A minibinder for an agglutinin domain-containing protein from Pseudidiomarina aestuarii

The starting design is a 76-residue helical minibinder directed at an agglutinin domain-containing protein from Pseudidiomarina aestuarii. All the structures and binding outcomes here are computed predictions, with no measurement behind them.

Target sequence: MEFLPKTIAYEGKTYSIHHLHPTNWVLKLSCGKEIKAFIQFRSHCYTDSKPPASREALLLYDLDGNARYFCTKRYRLSRRLKSWFLNWSGEICFLSPTERGHQHWIVVESDEGEQVKVVFKITPNIKDDEGVMIVVKTVHAYEWTKPPIYPDDDHLPFSVLVKGTAERQKPVPRKNRGGV

Starting design: RLARAFRRFLRAFLRVAGADVDFSDSDDDEDLYYYFIYFLSNDSFRTTLRRTRRVLRDFGPRESRRFLRRVRRYYQ

Predicted structure:
Amino acid sequence: MEFLPKTIAYEGKTYSIHHLHPTNWVLKLSCGKEIKAFIQFRSHCYTDSKPPASREALLLYDLDGNARYFCTKRYRLSRRLKSWFLNWSGEICFLSPTERGHQHWIVVESDEGEQVKVVFKITPNIKDDEGVMIVVKTVHAYEWTKPPIYPDDDHLPFSVLVKGTAERQKPVPRKNRGGV
Amino acid sequence: RLARAFRRFLRAFLRVAGADVDFSDSDDDEDLYYYFIYFLSNDSFRTTLRRTRRVLRDFGPRESRRFLRRVRRYYQ
């Protein structure tokens, strides 16, 4: 069993993974309420399933033993995750269409002119009556010119999702017309 | 193999820690790990060690040493 590494050596450079170690954040909701969140990250936040086309392939295994490859682009994006989450008051979260009833949420960010998909899971904190637990599953750039999320997808604001989760309510996304 | 023994350890640990979480679905094994890390991060080393030793009564000596070493390493 392996925890996330402290550092990764790649192409003669050292990449710190400290920003992806388990930690607590305080999420400030638009209503002024503060929610404590225990945050964890899957190694997919800095690895890709495909090796890089023209660079050194650095093999890393994920928690399930799947082969992964260090990805410098995902690593760079992963360094944005904290600032994104801390500023997601009204950001729209979309329910993942692909998992068997699992509530994985997607936010589409913009970073240096690229659309970026952030996928996370959020649950009530079992030992903190007012807290949540968040696992960031992955972060990666989209190649599309329009969002992969359509107007009929279930969605809600991040602040609503966090508050409902902390209050032990299973958030039910409201249908919305695009762009809200 | 080792992943199966580890999953069995995680399930037992979470039960001893009083976690009443449904582990029945596809990301279950990964969720076990994340709940385990939650408890390691939020409980004292002494509490975690007590739970670990209680769980390891049902494991062989080699696995017990391996899992105990890994738990201790989290706190170093």

The binder lays its second helix across a patch of target strands and loops. Binder Y34, Y35, I37 and Y38 cover a surface that includes the target's F38, Q40, M133 and V135. Nearby, binder E30 forms salt bridges with target R42 and K137, and binder D31 forms one with target K121. On one flank, binder Y33 and the fourth helix meet the target's N-terminus at M1 and F3. On the other, binder V21 and F39 touch the target loop carrying I126 and K127.

Each design below mutates the current lead, initially this starting design, and is compared with it. Mutated positions always belong to the binder.

1. G18→R together with Y74→F is expected to hurt. In the lead, loop residue G18 only grazes target K127, while Y74 in the fourth helix rests on target F3. The mutant cannot be placed with confidence, so its contacts are unknown. Arginine could bring unwelcome positive charge near K127, and phenylalanine lacks the tyrosine hydroxyl, but the two effects cannot be separated. The starting design remains the lead.

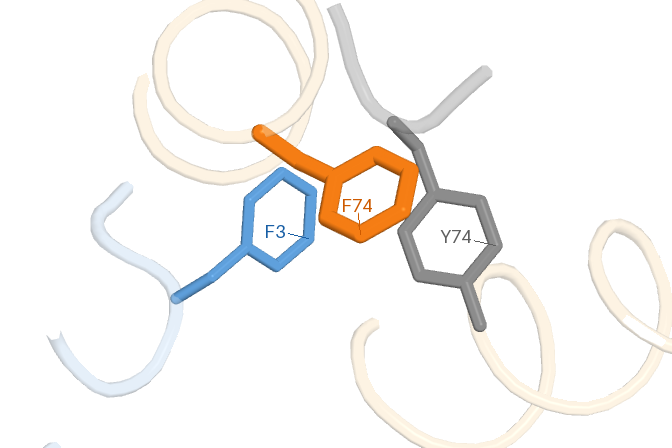
Y74→F overlaid on the earlier pose beside target F3, with the old side chain gray, the new one orange and target residues blue. Here and below, any dashes link polar atoms that lie close in one sampled model; a bond that most other predictions lack is treated as absent in the text.

2. With L2→F, the modelled interface is essentially unchanged. L2, in the first helix, has no consistent contact with the target, whereas the larger phenylalanine reaches target M1 and L63. An added hydrophobic contact does not automatically make a better design, and this mutation is not kept.

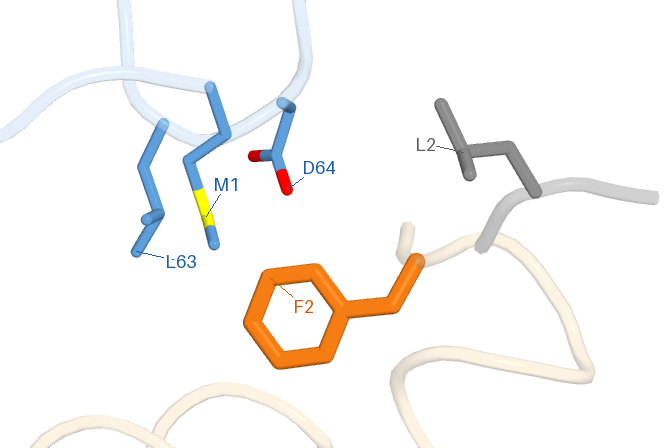
L2→F near target M1, L63 and D64, with the old binder overlaid on the new pose.

3. S41→I makes the modelled interface deteriorate sharply. The small serine in the second helix sits against target F38, and with isoleucine there is no reliable pose. Although a hydrophobic residue might seem a natural partner for an aromatic ring, the branched side chain probably needs more room than this spot offers. The lead keeps S41.

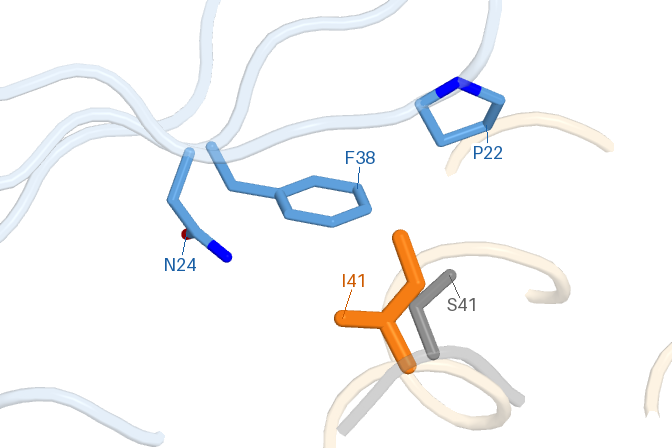
S41→I overlaid on the earlier pose, near target P22, N24 and F38.

4. E30→V is expected to hurt badly. This second-helix glutamate lies against target R42 and L63 and pairs with the positive charges of R42 and K137, although target D64 is also close. The valine mutant has no dependable placement. Losing the salt bridges likely costs much more than is saved by removing a negative charge near D64, so E30 stays.

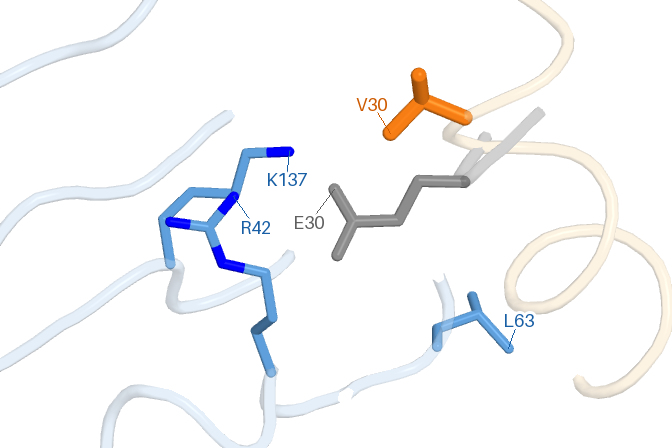
E30→V overlaid on the earlier pose, with target R42, L63 and K137.

5. When R1→G is combined with D20→K, the modelled interface improves. Neither original residue holds a steady contact, and G1 merely brushes target D64. K20, in the loop after the first helix, lies along target I126 and K127, makes a backbone-to-backbone hydrogen bond with I126 and forms a salt bridge with target D129. Binder A19 and F23 now touch I126 too, and L2 reaches target L63. The charge reversal plausibly suits the acidic part of this target loop, though the gain belongs to the pair. Both mutations enter the current lead.

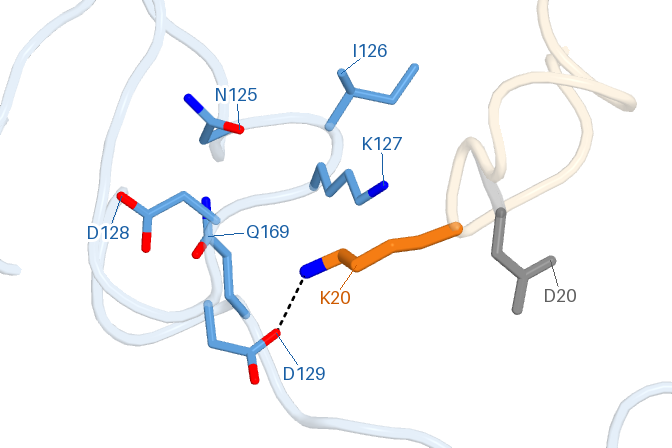
D20→K beside target N125 to D129 and Q169, with the old binder overlaid on the new pose.

6. The pair E30→D and D31→E is expected to hurt severely. In the lead, E30 pairs with target R42 and K137, and D31 with target K121. The swap preserves both charges but shortens one side chain and lengthens the other, and no trustworthy pose results. Salt bridges depend on reach as well as charge, which may explain the loss, but either mutation could be responsible. Neither is kept.

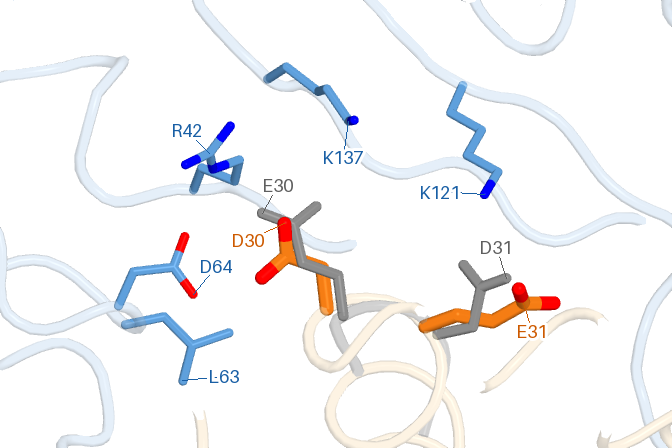
E30→D and D31→E overlaid on the earlier pose, among target R42, L63, D64, K121 and K137.

7. After Y38→S and Y74→L, the modelled interface deteriorates drastically. Binder Y38 reaches from the second helix to target F38, M133 and the stretch from N125 to K127, while Y74 lies on target F3. With both rings gone, the binder finds no convincing position. Serine could hardly fill the space Y38 occupies, but the leucine may contribute to the loss as well. Both tyrosines stay.

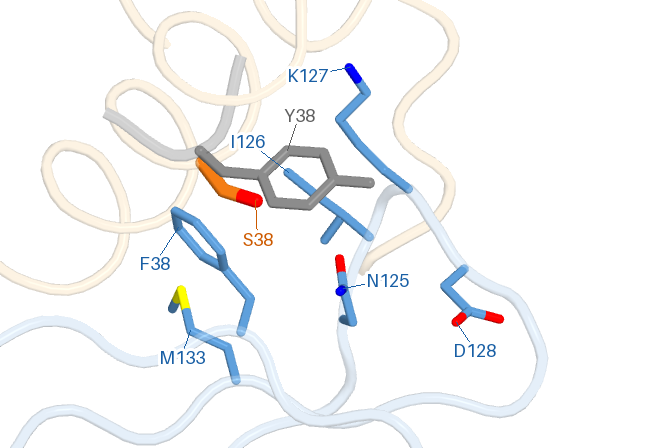
Y38→S with target F38, N125, I126, K127, D128 and M133.

8. A19→V with R73→P is expected to do substantial harm. Loop residue A19 nestles against target I126, and R73 in the fourth helix only skims target M1. The mutant's pose is too uncertain to read. Proline lacks the backbone NH that a helix uses for hydrogen bonding and may distort the fourth helix, while valine may crowd I126. The causes remain entangled, and the lead is unchanged.

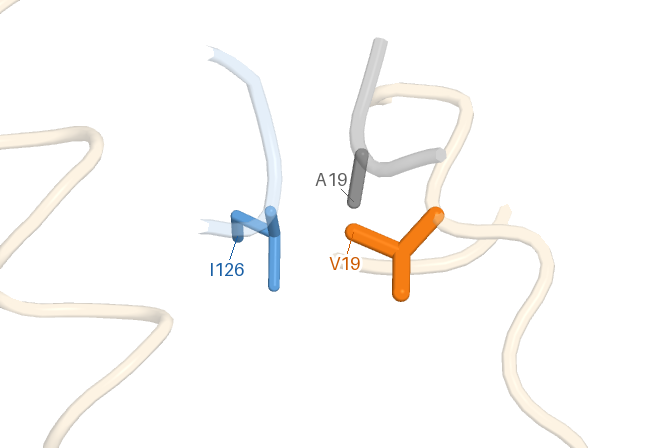
A19→V beside target I126.

9. R70→Y improves the modelled interface greatly. In the current lead, this fourth-helix arginine simply rests on target M1. Tyrosine lies against both M1 and F3 and hydrogen-bonds to the M1 backbone. Elsewhere, binder Y34 gains contact with target L63 as binder L2 loses it. A rigid ring with a polar tip appears well suited to a terminus that offers hydrophobic side chains beside accessible backbone. Y70 joins the current lead.

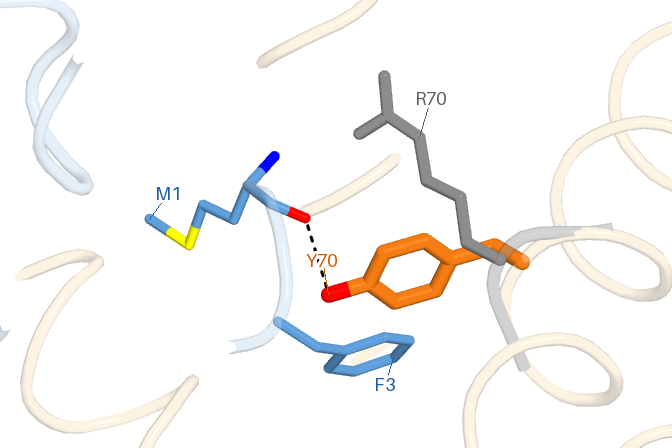
R70→Y with target M1 and F3.

10. Y34→A is expected to hurt. The second-helix tyrosine covers target Q40, L63 and V135. Alanine retains the backbone hydrogen bond to Q40 but otherwise touches only target M133, and the binder shifts. New contacts appear, including a salt bridge from binder D28 to target K121, but K20 loses its hold on target I126 and K127, and Y33 leaves target F3. The ring seems to help seat the whole binder, and the lead retains it.

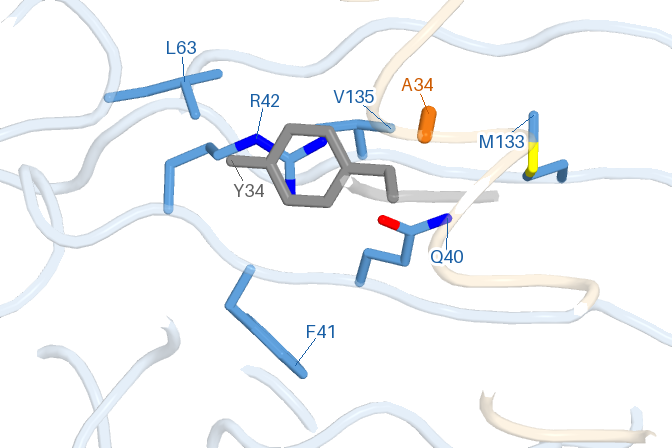
Y34→A among target Q40, F41, R42, L63, M133 and V135.

11. With Y34→A and Y74→F together, the modelled interface again deteriorates. A34 keeps the backbone bond to target Q40 and touches M133, but gives up the ring's packing. The new bridge from binder D28 to target K121 recurs, while A19 and K20 lose contacts with the target's I126 loop. F74 still rests on target F3, as the tyrosine does. Since Y34→A is unfavorable by itself, it could account for this result without any harm from F74. Neither mutation is adopted.

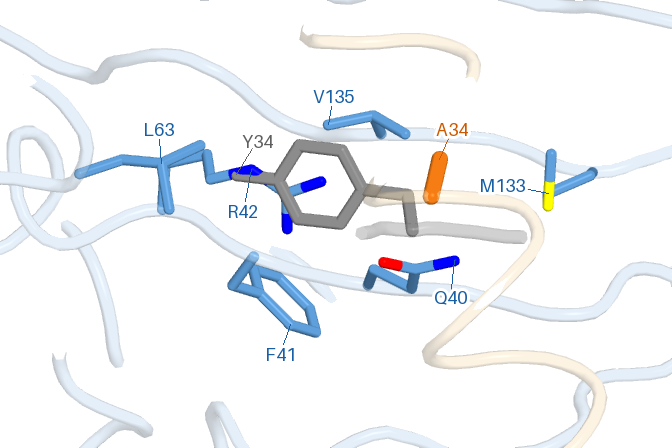
Y34→A in the double mutant, with target Q40, F41, R42, L63, M133 and V135.

12. On its own, E30→D is expected to hurt. The current lead's glutamate forms a salt bridge with target R42. Aspartate loses that bridge and lies against target L63, while remaining near the negative charge of target D64. The shorter side chain apparently keeps the repulsion and forfeits the attraction. Taken with E30→V, this suggests that the position needs both charge and length, and E30 is retained.

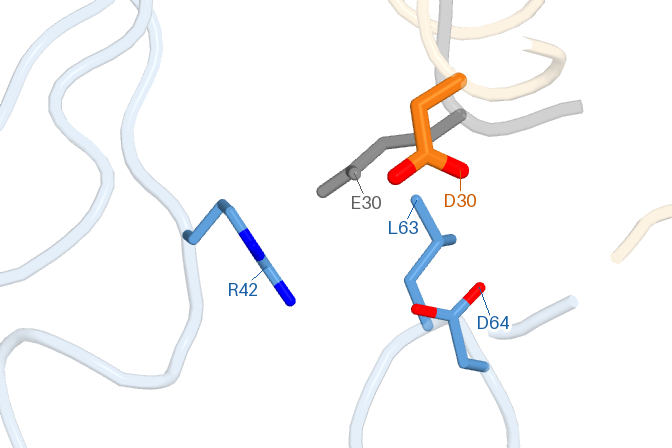
E30→D near target R42, L63 and D64.

13. The modelled interface deteriorates with K20→M. Lysine supplies the salt bridge to target D129, the contact with K127 and the backbone hydrogen bond to I126. Methionine, similar in length but uncharged, has no lasting contact, and binder A19 also leaves I126. Because even the backbone bond disappears, the charge probably helps hold the two loops together. K20 stays in the lead.

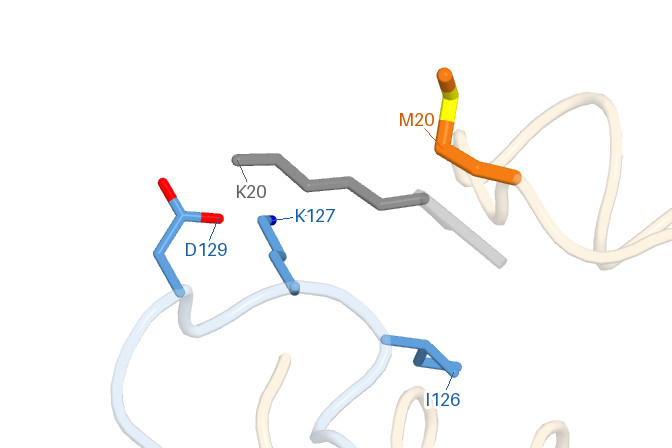
K20→M beside target I126, K127 and D129.

14. Combining E30→D with Y33→A is expected to hurt heavily. In the lead, E30 pairs with target R42, and Y33, a turn further along the helix, packs against target M1, F3 and L63. The double mutant yields no credible pose. E30→D alone does less damage to this same lead, which suggests that removing the Y33 ring adds to the loss. Both mutations are discarded.

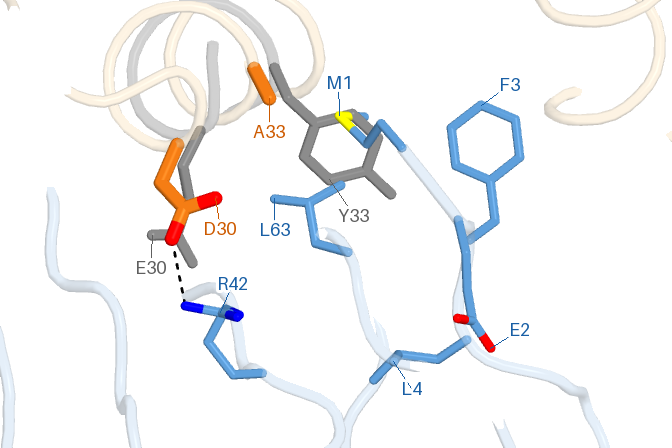
E30→D and Y33→A with target M1, E2, F3, L4, R42 and L63.

15. R73→W makes the modelled interface deteriorate. In the current lead, R73 forms a salt bridge with target E2. Tryptophan lies against E2 and F3 but cannot pair with the charge. The extra aromatic contact seemingly fails to repay the lost bridge, so R73 is kept.

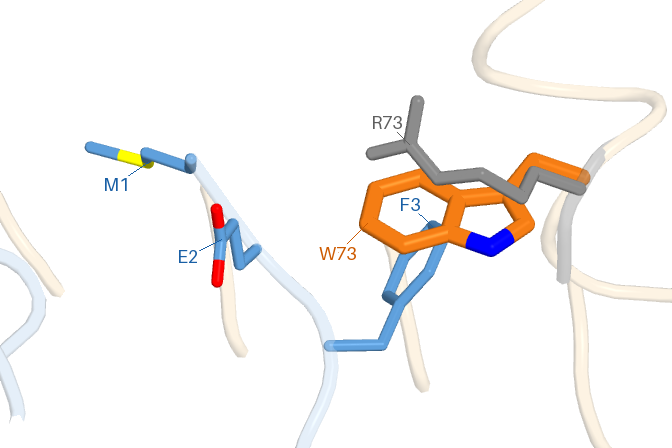
R73→W with target M1, E2 and F3.

The best design overall is design 9, which carries R1→G, D20→K and R70→Y. Its modelled interface is confidently placed and much improved over the start.

Final design: GLARAFRRFLRAFLRVAGAKVDFSDSDDDEDLYYYFIYFLSNDSFRTTLRRTRRVLRDFGPRESRRFLRYVRRYYQ

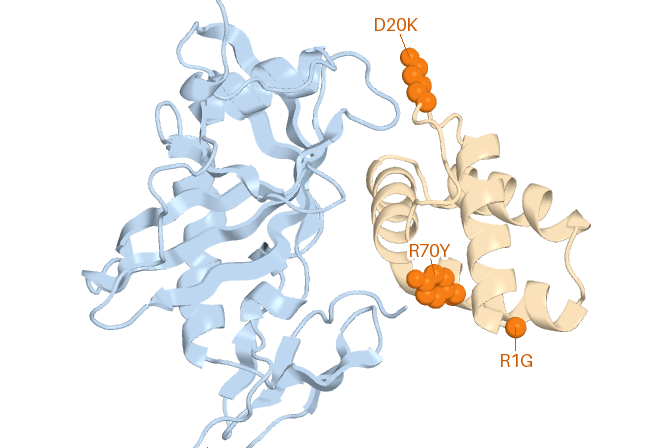
The whole final complex, with the target pale blue, the binder pale orange and side chains that differ from the start as orange spheres.

The predictions favor a binder with an aromatic second helix and a hold on each flank. Y34 suits the target surface around Q40, L63 and V135. Y33 and Y38 also appear to matter, although each is changed only alongside another residue. At the target's N-terminus, tyrosine at binder position 70 gives the largest predicted gain, combining packing on M1 and F3 with a hydrogen bond to backbone.

Around this core, the models favor well-placed charges: glutamate at binder position 30 for target R42, lysine at 20 for target D129 and arginine at 73 for target E2. Position 41 seems to need a small side chain beside target F38. The predictions argue against shrinking the central rings, shortening E30, crowding position 41 or trading these salt bridges for hydrophobic side chains, and proline in the fourth helix is a likely further risk.